The starting design is an 83-residue minibinder that lays two helices against its target, an XRE family transcriptional regulator from Opitutaceae.

Target: MSTAEQIKTRRESLGLDPKKMAVSLAMNEPSYWDLEGHDDELSDVAEFSQAIHLSQLLGVRLLALLEENFDYVKSRRLSFQDLHEMILRKISDGELKKDELSWDIDEFLEAPTIGFEYPILFLKLISPEVGFDWREVVAKYEDSELGWPKLE

Starting design: GIPELKRQIKDQMAKIAAVKEIIGAKSRELDRVKAENAKNASEENEAAIKQLKKDLVALIKELKPLQAILKTLEAQLKEAENN

On the binder's first helix, Met13 rests on target Pro30, while Lys20 forms salt bridges with target Asp34 and Glu41. On the second, Leu56, Val57 and Ile60 cover a largely hydrophobic target patch made of Trp103, Tyr118, Pro119, Leu121, Phe122 and Leu125. Further along, binder lysines 61, 64 and 71 pair with target glutamates, and binder Glu74 hydrogen-bonds to target Asn28.

All structures and outcomes here are inferred by computation, not measured. Each candidate alters the best design so far and is compared with it.

## Candidate 1

How does L56F/E74L affect the binder's recognition of the target?

Result: Predicted recognition suffers badly. No reliable bound arrangement emerges, so the new contacts are unknown. Leucine cannot keep Glu74's hydrogen bond to target Asn28, and phenylalanine may be too bulky where Leu56 meets target Leu125. Either could be responsible, and both are discarded.

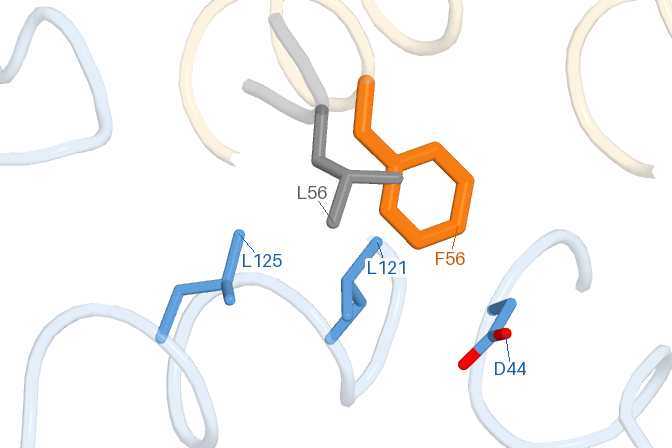
L56F beside target Asp44, Leu121 and Leu125, with the old side chain gray, the new one orange and target residues blue. In every panel, a dashed line is a polar contact in that particular model; the text goes by what most predictions agree on, which may be fewer bonds.

## Candidate 2

Is K20Y/S27R likely to gain or lose affinity?

Result: It is predicted to lose a great deal. Again the binder finds no convincing placement. Tyrosine lacks the charge that pairs Lys20 with target Asp34 and Glu41, while arginine adds bulk where Ser27 grazes target Asp44. The two effects cannot be separated, and neither change stays.

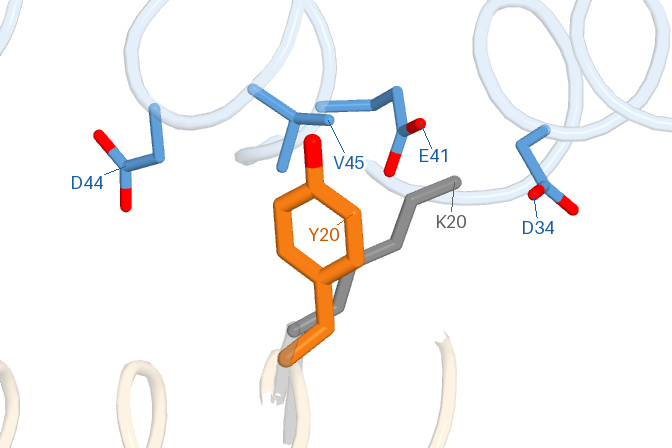
K20Y laid onto the earlier design's pose, with target Asp34, Glu41, Asp44 and Val45.

## Candidate 3

What is the expected effect of K53T/V57F on binding?

Result: It is expected to enhance binding. Lys53 only skims the target, whereas the shorter threonine settles against target Ser102 and Leu125. Phe57 keeps valine's contact with target Trp103 and trades Leu125 for Asp104 and Phe122, plausibly a good match of ring to aromatic surface. Elsewhere, binder Ser27 gains a hydrogen bond to target Asp44, and binder Lys61 a salt bridge to Asp104. The credit is shared, and both changes carry forward.

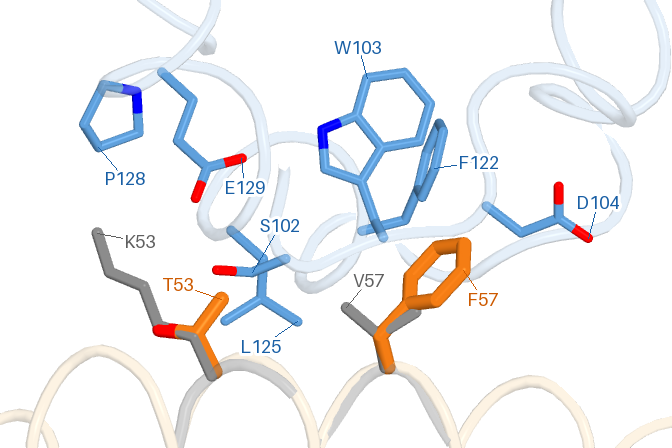
K53T/V57F with target Ser102, Trp103, Asp104, Phe122 and Leu125.

## Candidate 4

What does K20H/L63F do to recognition?

Result: Recognition is predicted to suffer severely. His20 hydrogen-bonds to target Glu41 but loses both of lysine's salt bridges. Phe63 presses on target Val45, which leucine only brushes, yet the pair is dropped. Both replacements of Lys20 accompany large losses, suggesting that its charge matters, though neither is tested alone.

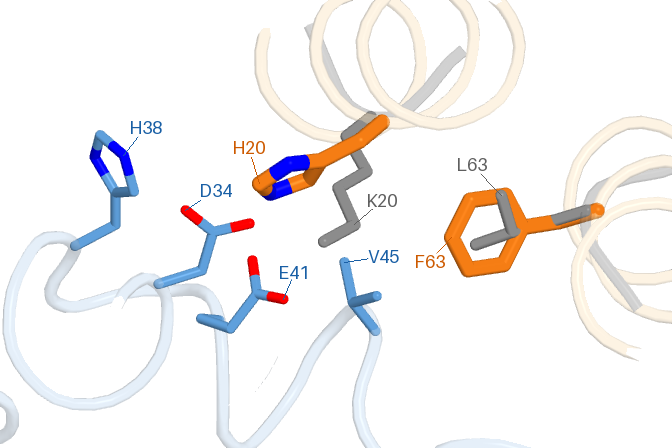
K20H/L63F with target Asp34, His38, Glu41 and Val45.

## Candidate 5

Would D55E raise or lower affinity?

Result: Likely neither; predicted affinity holds. Neither acid makes lasting contact with the target from this second-helix position. The bridge from binder Lys61 to target Asp104 disappears at no evident cost. The best design so far stands.

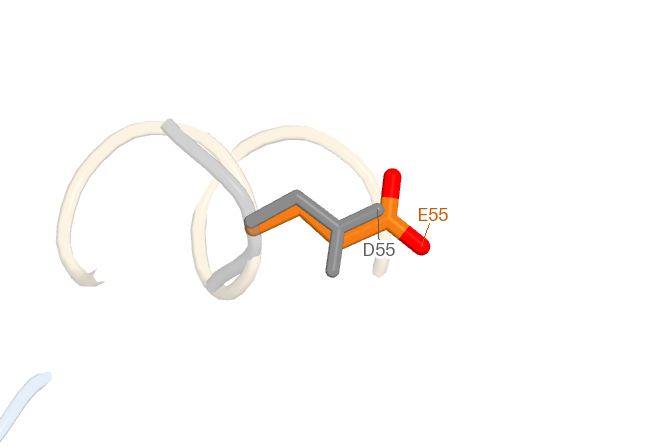
D55E, with no target residue close enough to draw.

## Candidate 6

What should we expect of A38E/E81K?

Result: It is expected to have essentially no effect on binding. These binder positions, one on each helix, stay clear of the target before and after, so their new charges presumably face solvent. Neither is kept.

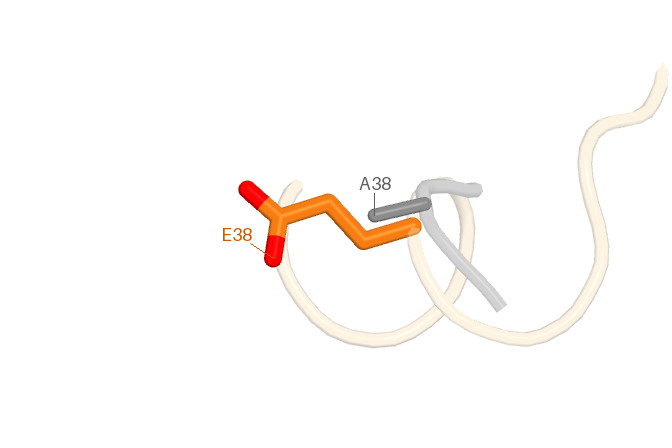
A38E, with no target residue near enough to show.

## Candidate 7

Does L70M alter recognition?

Result: Predicted recognition looks much the same. At this edge of the second helix, flexible methionine only grazes target Asn28, just as leucine does. Leu70 stays.

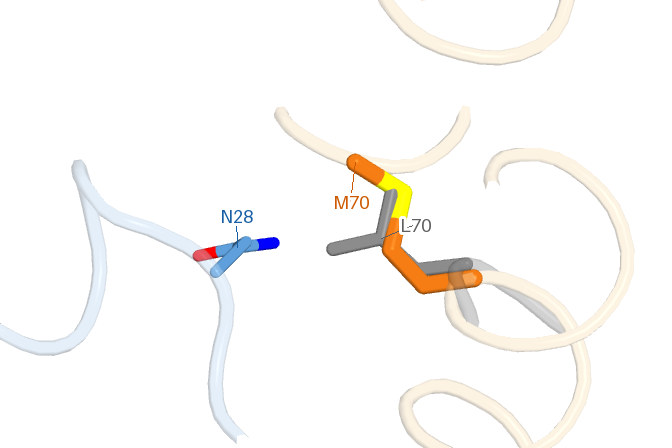
L70M beside target Asn28.

## Candidate 8

Is D55E/T72E likely to gain or lose affinity?

Result: Neither; modelled affinity probably holds. Both second-helix positions lack a steady partner on the target, with or without glutamate, and the pair is set aside.

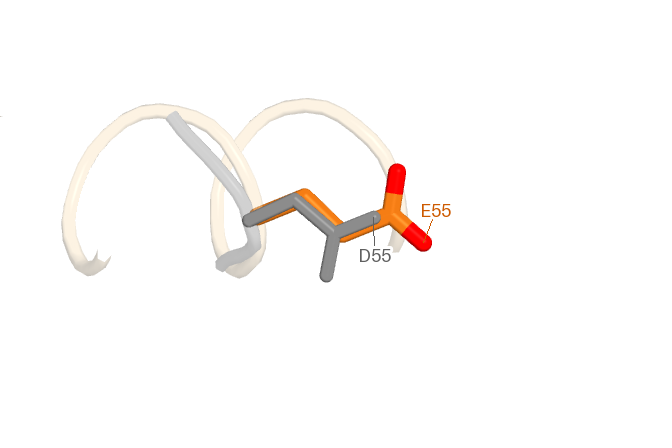
D55E, with no target residue within drawing range.

## Candidate 9

What is the expected effect of A58K?

Result: Binding is expected to stay about the same. Although it neighbours binder Phe57, lysine engages the target no more than alanine does. Binder Lys61 again lets go of target Asp104, so that bridge seems dispensable. Ala58 remains.

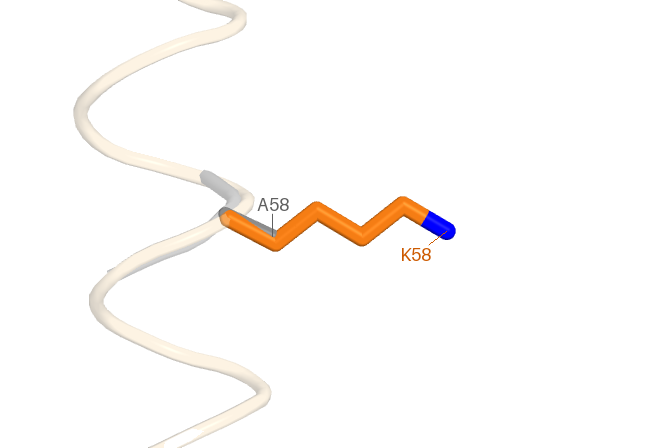
A58K, with no target residue close enough to appear.

## Candidate 10

How does T53W affect recognition?

Result: Predicted recognition suffers greatly. Tryptophan keeps threonine's contacts, adds target Trp103 and Ile126, and hydrogen-bonds to the backbone of Leu125. But binder Ile60 loses target Phe122, and the Lys61 bridge goes too. The large ring may wedge the helix away from its hydrophobic seat, so extra local contacts need not mean a better fit. Thr53 stays.

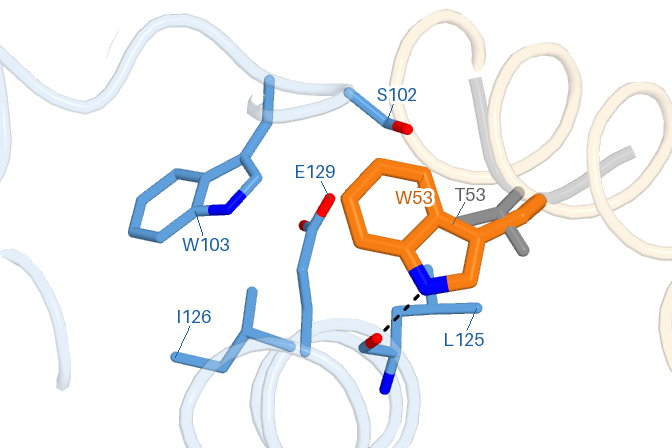
T53W with target Ser102, Trp103, Leu125, Ile126 and Glu129.

## Candidate 11

Would K34R gain or lose affinity?

Result: It is predicted to gain. On the first helix, Lys34 hardly reaches target Pro128. Arginine lies against that proline and hydrogen-bonds to the backbone of target Lys124 and Leu125. The charge is unchanged, so the benefit probably comes from arginine's reach and its broad group of hydrogen-bond donors, well suited to backbone carbonyls. Arg34 joins the best design so far.

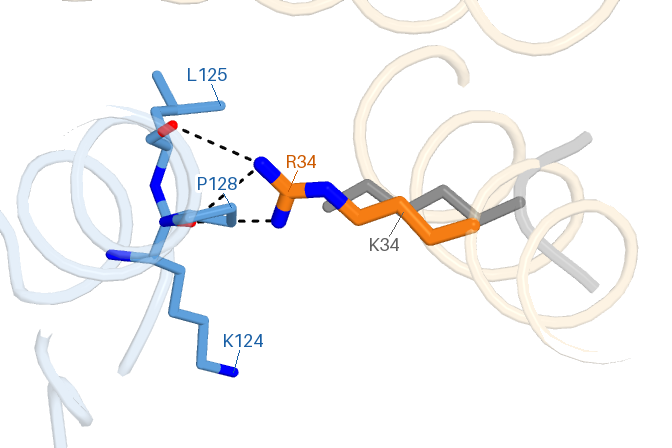
K34R with target Lys124, Leu125 and Pro128.

## Candidate 12

What is the expected effect of G24F/D55E?

Result: It is expected to enhance binding. Gly24, on the first helix, has no side chain and scarcely meets target Asp44. Phenylalanine spreads across target Asp40, Glu41, Asp44 and Val45; even acidic residues offer carbon atoms for a ring to rest on. Binder Leu63 now meets Val45, and binder Lys64 replaces Lys61 against target Tyr118. Since D55E alone is neutral and still makes no contact, Phe24 is the likely cause. Both carry forward.

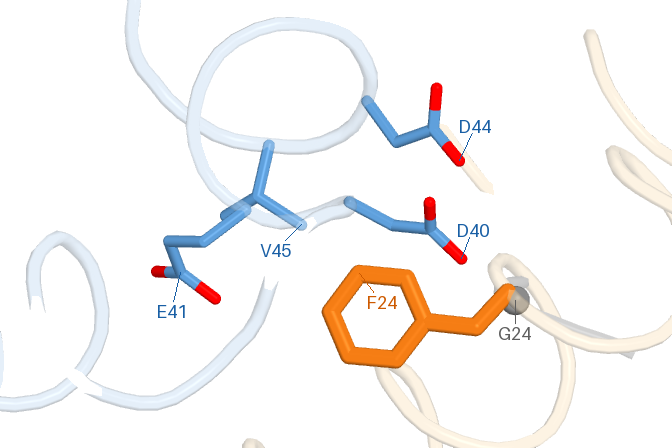
G24F with target Asp40, Glu41, Asp44 and Val45.

## Candidate 13

What does T53F/F57Q do to recognition?

Result: Recognition is predicted to suffer heavily. Phe53 extends to target Glu129. Gln57 hydrogen-bonds to the backbone of target Asp104 but gives up Phe122. Binder Leu56 also loses target Leu125, and binder Glu74 its bond to Asn28. Bulk at 53 echoes the tryptophan result, though removing the ring at 57 may matter as much. Both are discarded.

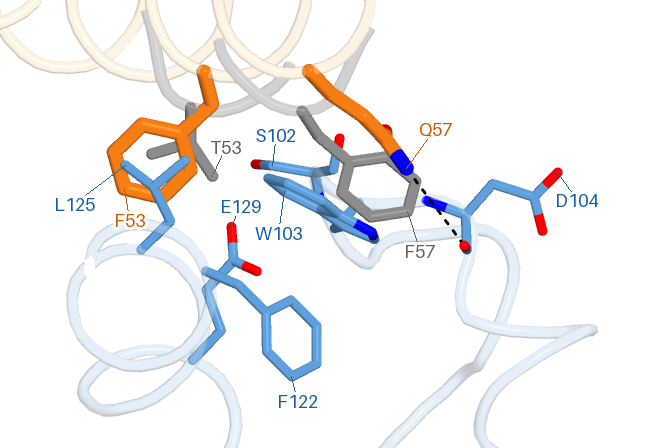
T53F/F57Q with target Ser102, Trp103, Asp104, Phe122, Leu125 and Glu129.

## Candidate 14

Is F24Y/L56F likely to gain or lose affinity?

Result: A large loss is predicted. Tyr24 hydrogen-bonds to target Glu41 and shifts toward His38, leaving Asp44 and Val45. Phe56 adds target Pro119 and Leu121, but binder Arg34 loses its backbone bonds and its hold on Pro128. Either change could be unseating the binder, although L56F now features in two steep declines. Neither is kept.

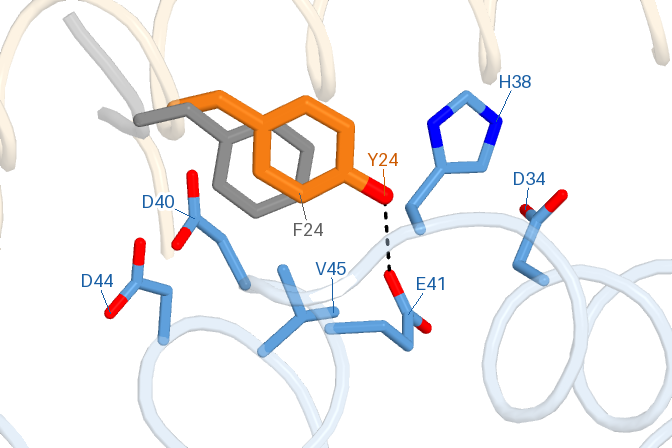
F24Y with target His38, Asp40, Glu41, Asp44 and Val45.

## Candidate 15

What should we expect of F24L/S27G?

Result: It is expected to diminish binding. Leu24 keeps target Asp40 and Asp44 but misses Glu41 and Val45, while Gly27 cannot make serine's hydrogen bond to Asp44. Binder Leu63 also leaves Val45. Both changes thin the same patch, so both may contribute, and the pair is dropped.

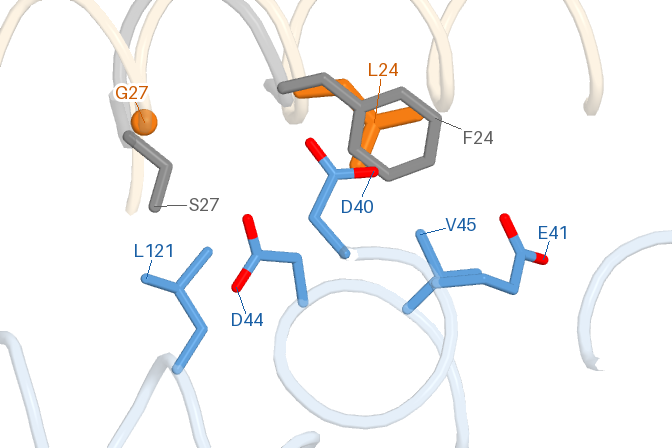
F24L/S27G with target Asp40, Glu41, Asp44 and Val45.

## Candidate 16

Does L56V alter recognition?

Result: Predicted recognition looks essentially the same. Valine keeps leucine's contact with target Leu125 and adds Leu121, so a smaller aliphatic side chain seems to serve equally well. Leu56 stays.

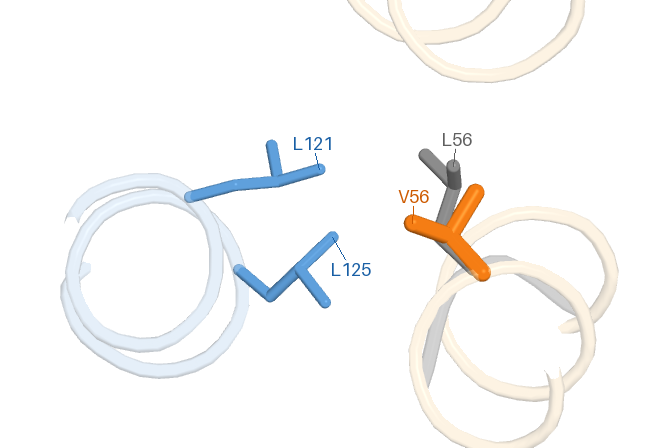
L56V with target Leu121 and Leu125.

## What this target wants

The best design overall is candidate 12. It carries G24F/K34R/K53T/D55E/V57F and is predicted to bind far better than the start.

Its sequence: GIPELKRQIKDQMAKIAAVKEIIFAKSRELDRVRAENAKNASEENEAAIKQLTKELFALIKELKPLQAILKTLEAQLKEAENN

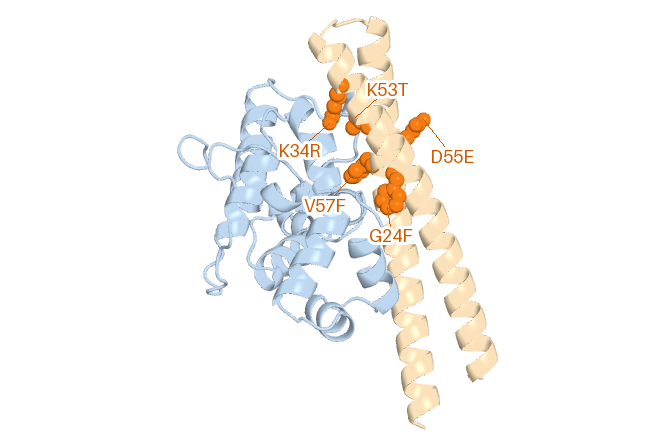
The whole final complex, with the target pale blue, the binder pale orange and side chains that differ from the start as orange spheres.

Against the target's acidic patch around Asp34, Glu41 and Asp44, the predictions favor a binder with positively charged Lys20, a flat nonpolar ring at 24 and a small hydrogen-bonding serine at 27. At binder position 34 they favor arginine, which reaches the target backbone at Lys124 and Leu125.

Against the hydrophobic patch running from target Trp103 to Phe122 and Leu125, they favor compact threonine at 53, leucine or valine at 56 and phenylalanine at 57. Binder Ile60 sits centrally here but is never varied. Changes at binder positions 38, 55, 58, 70, 72 and 81 make little predicted difference.

The clearest thing to avoid is a large ring at 53. With less certainty, because these changes come in pairs, the predictions also disfavor phenylalanine at 56, removing the charge at 20, replacing the rings at 24 and 57, and giving up the hydrogen bonds at 27 and 74. Above all, they favor new contacts that leave the existing hydrophobic and backbone contacts in place.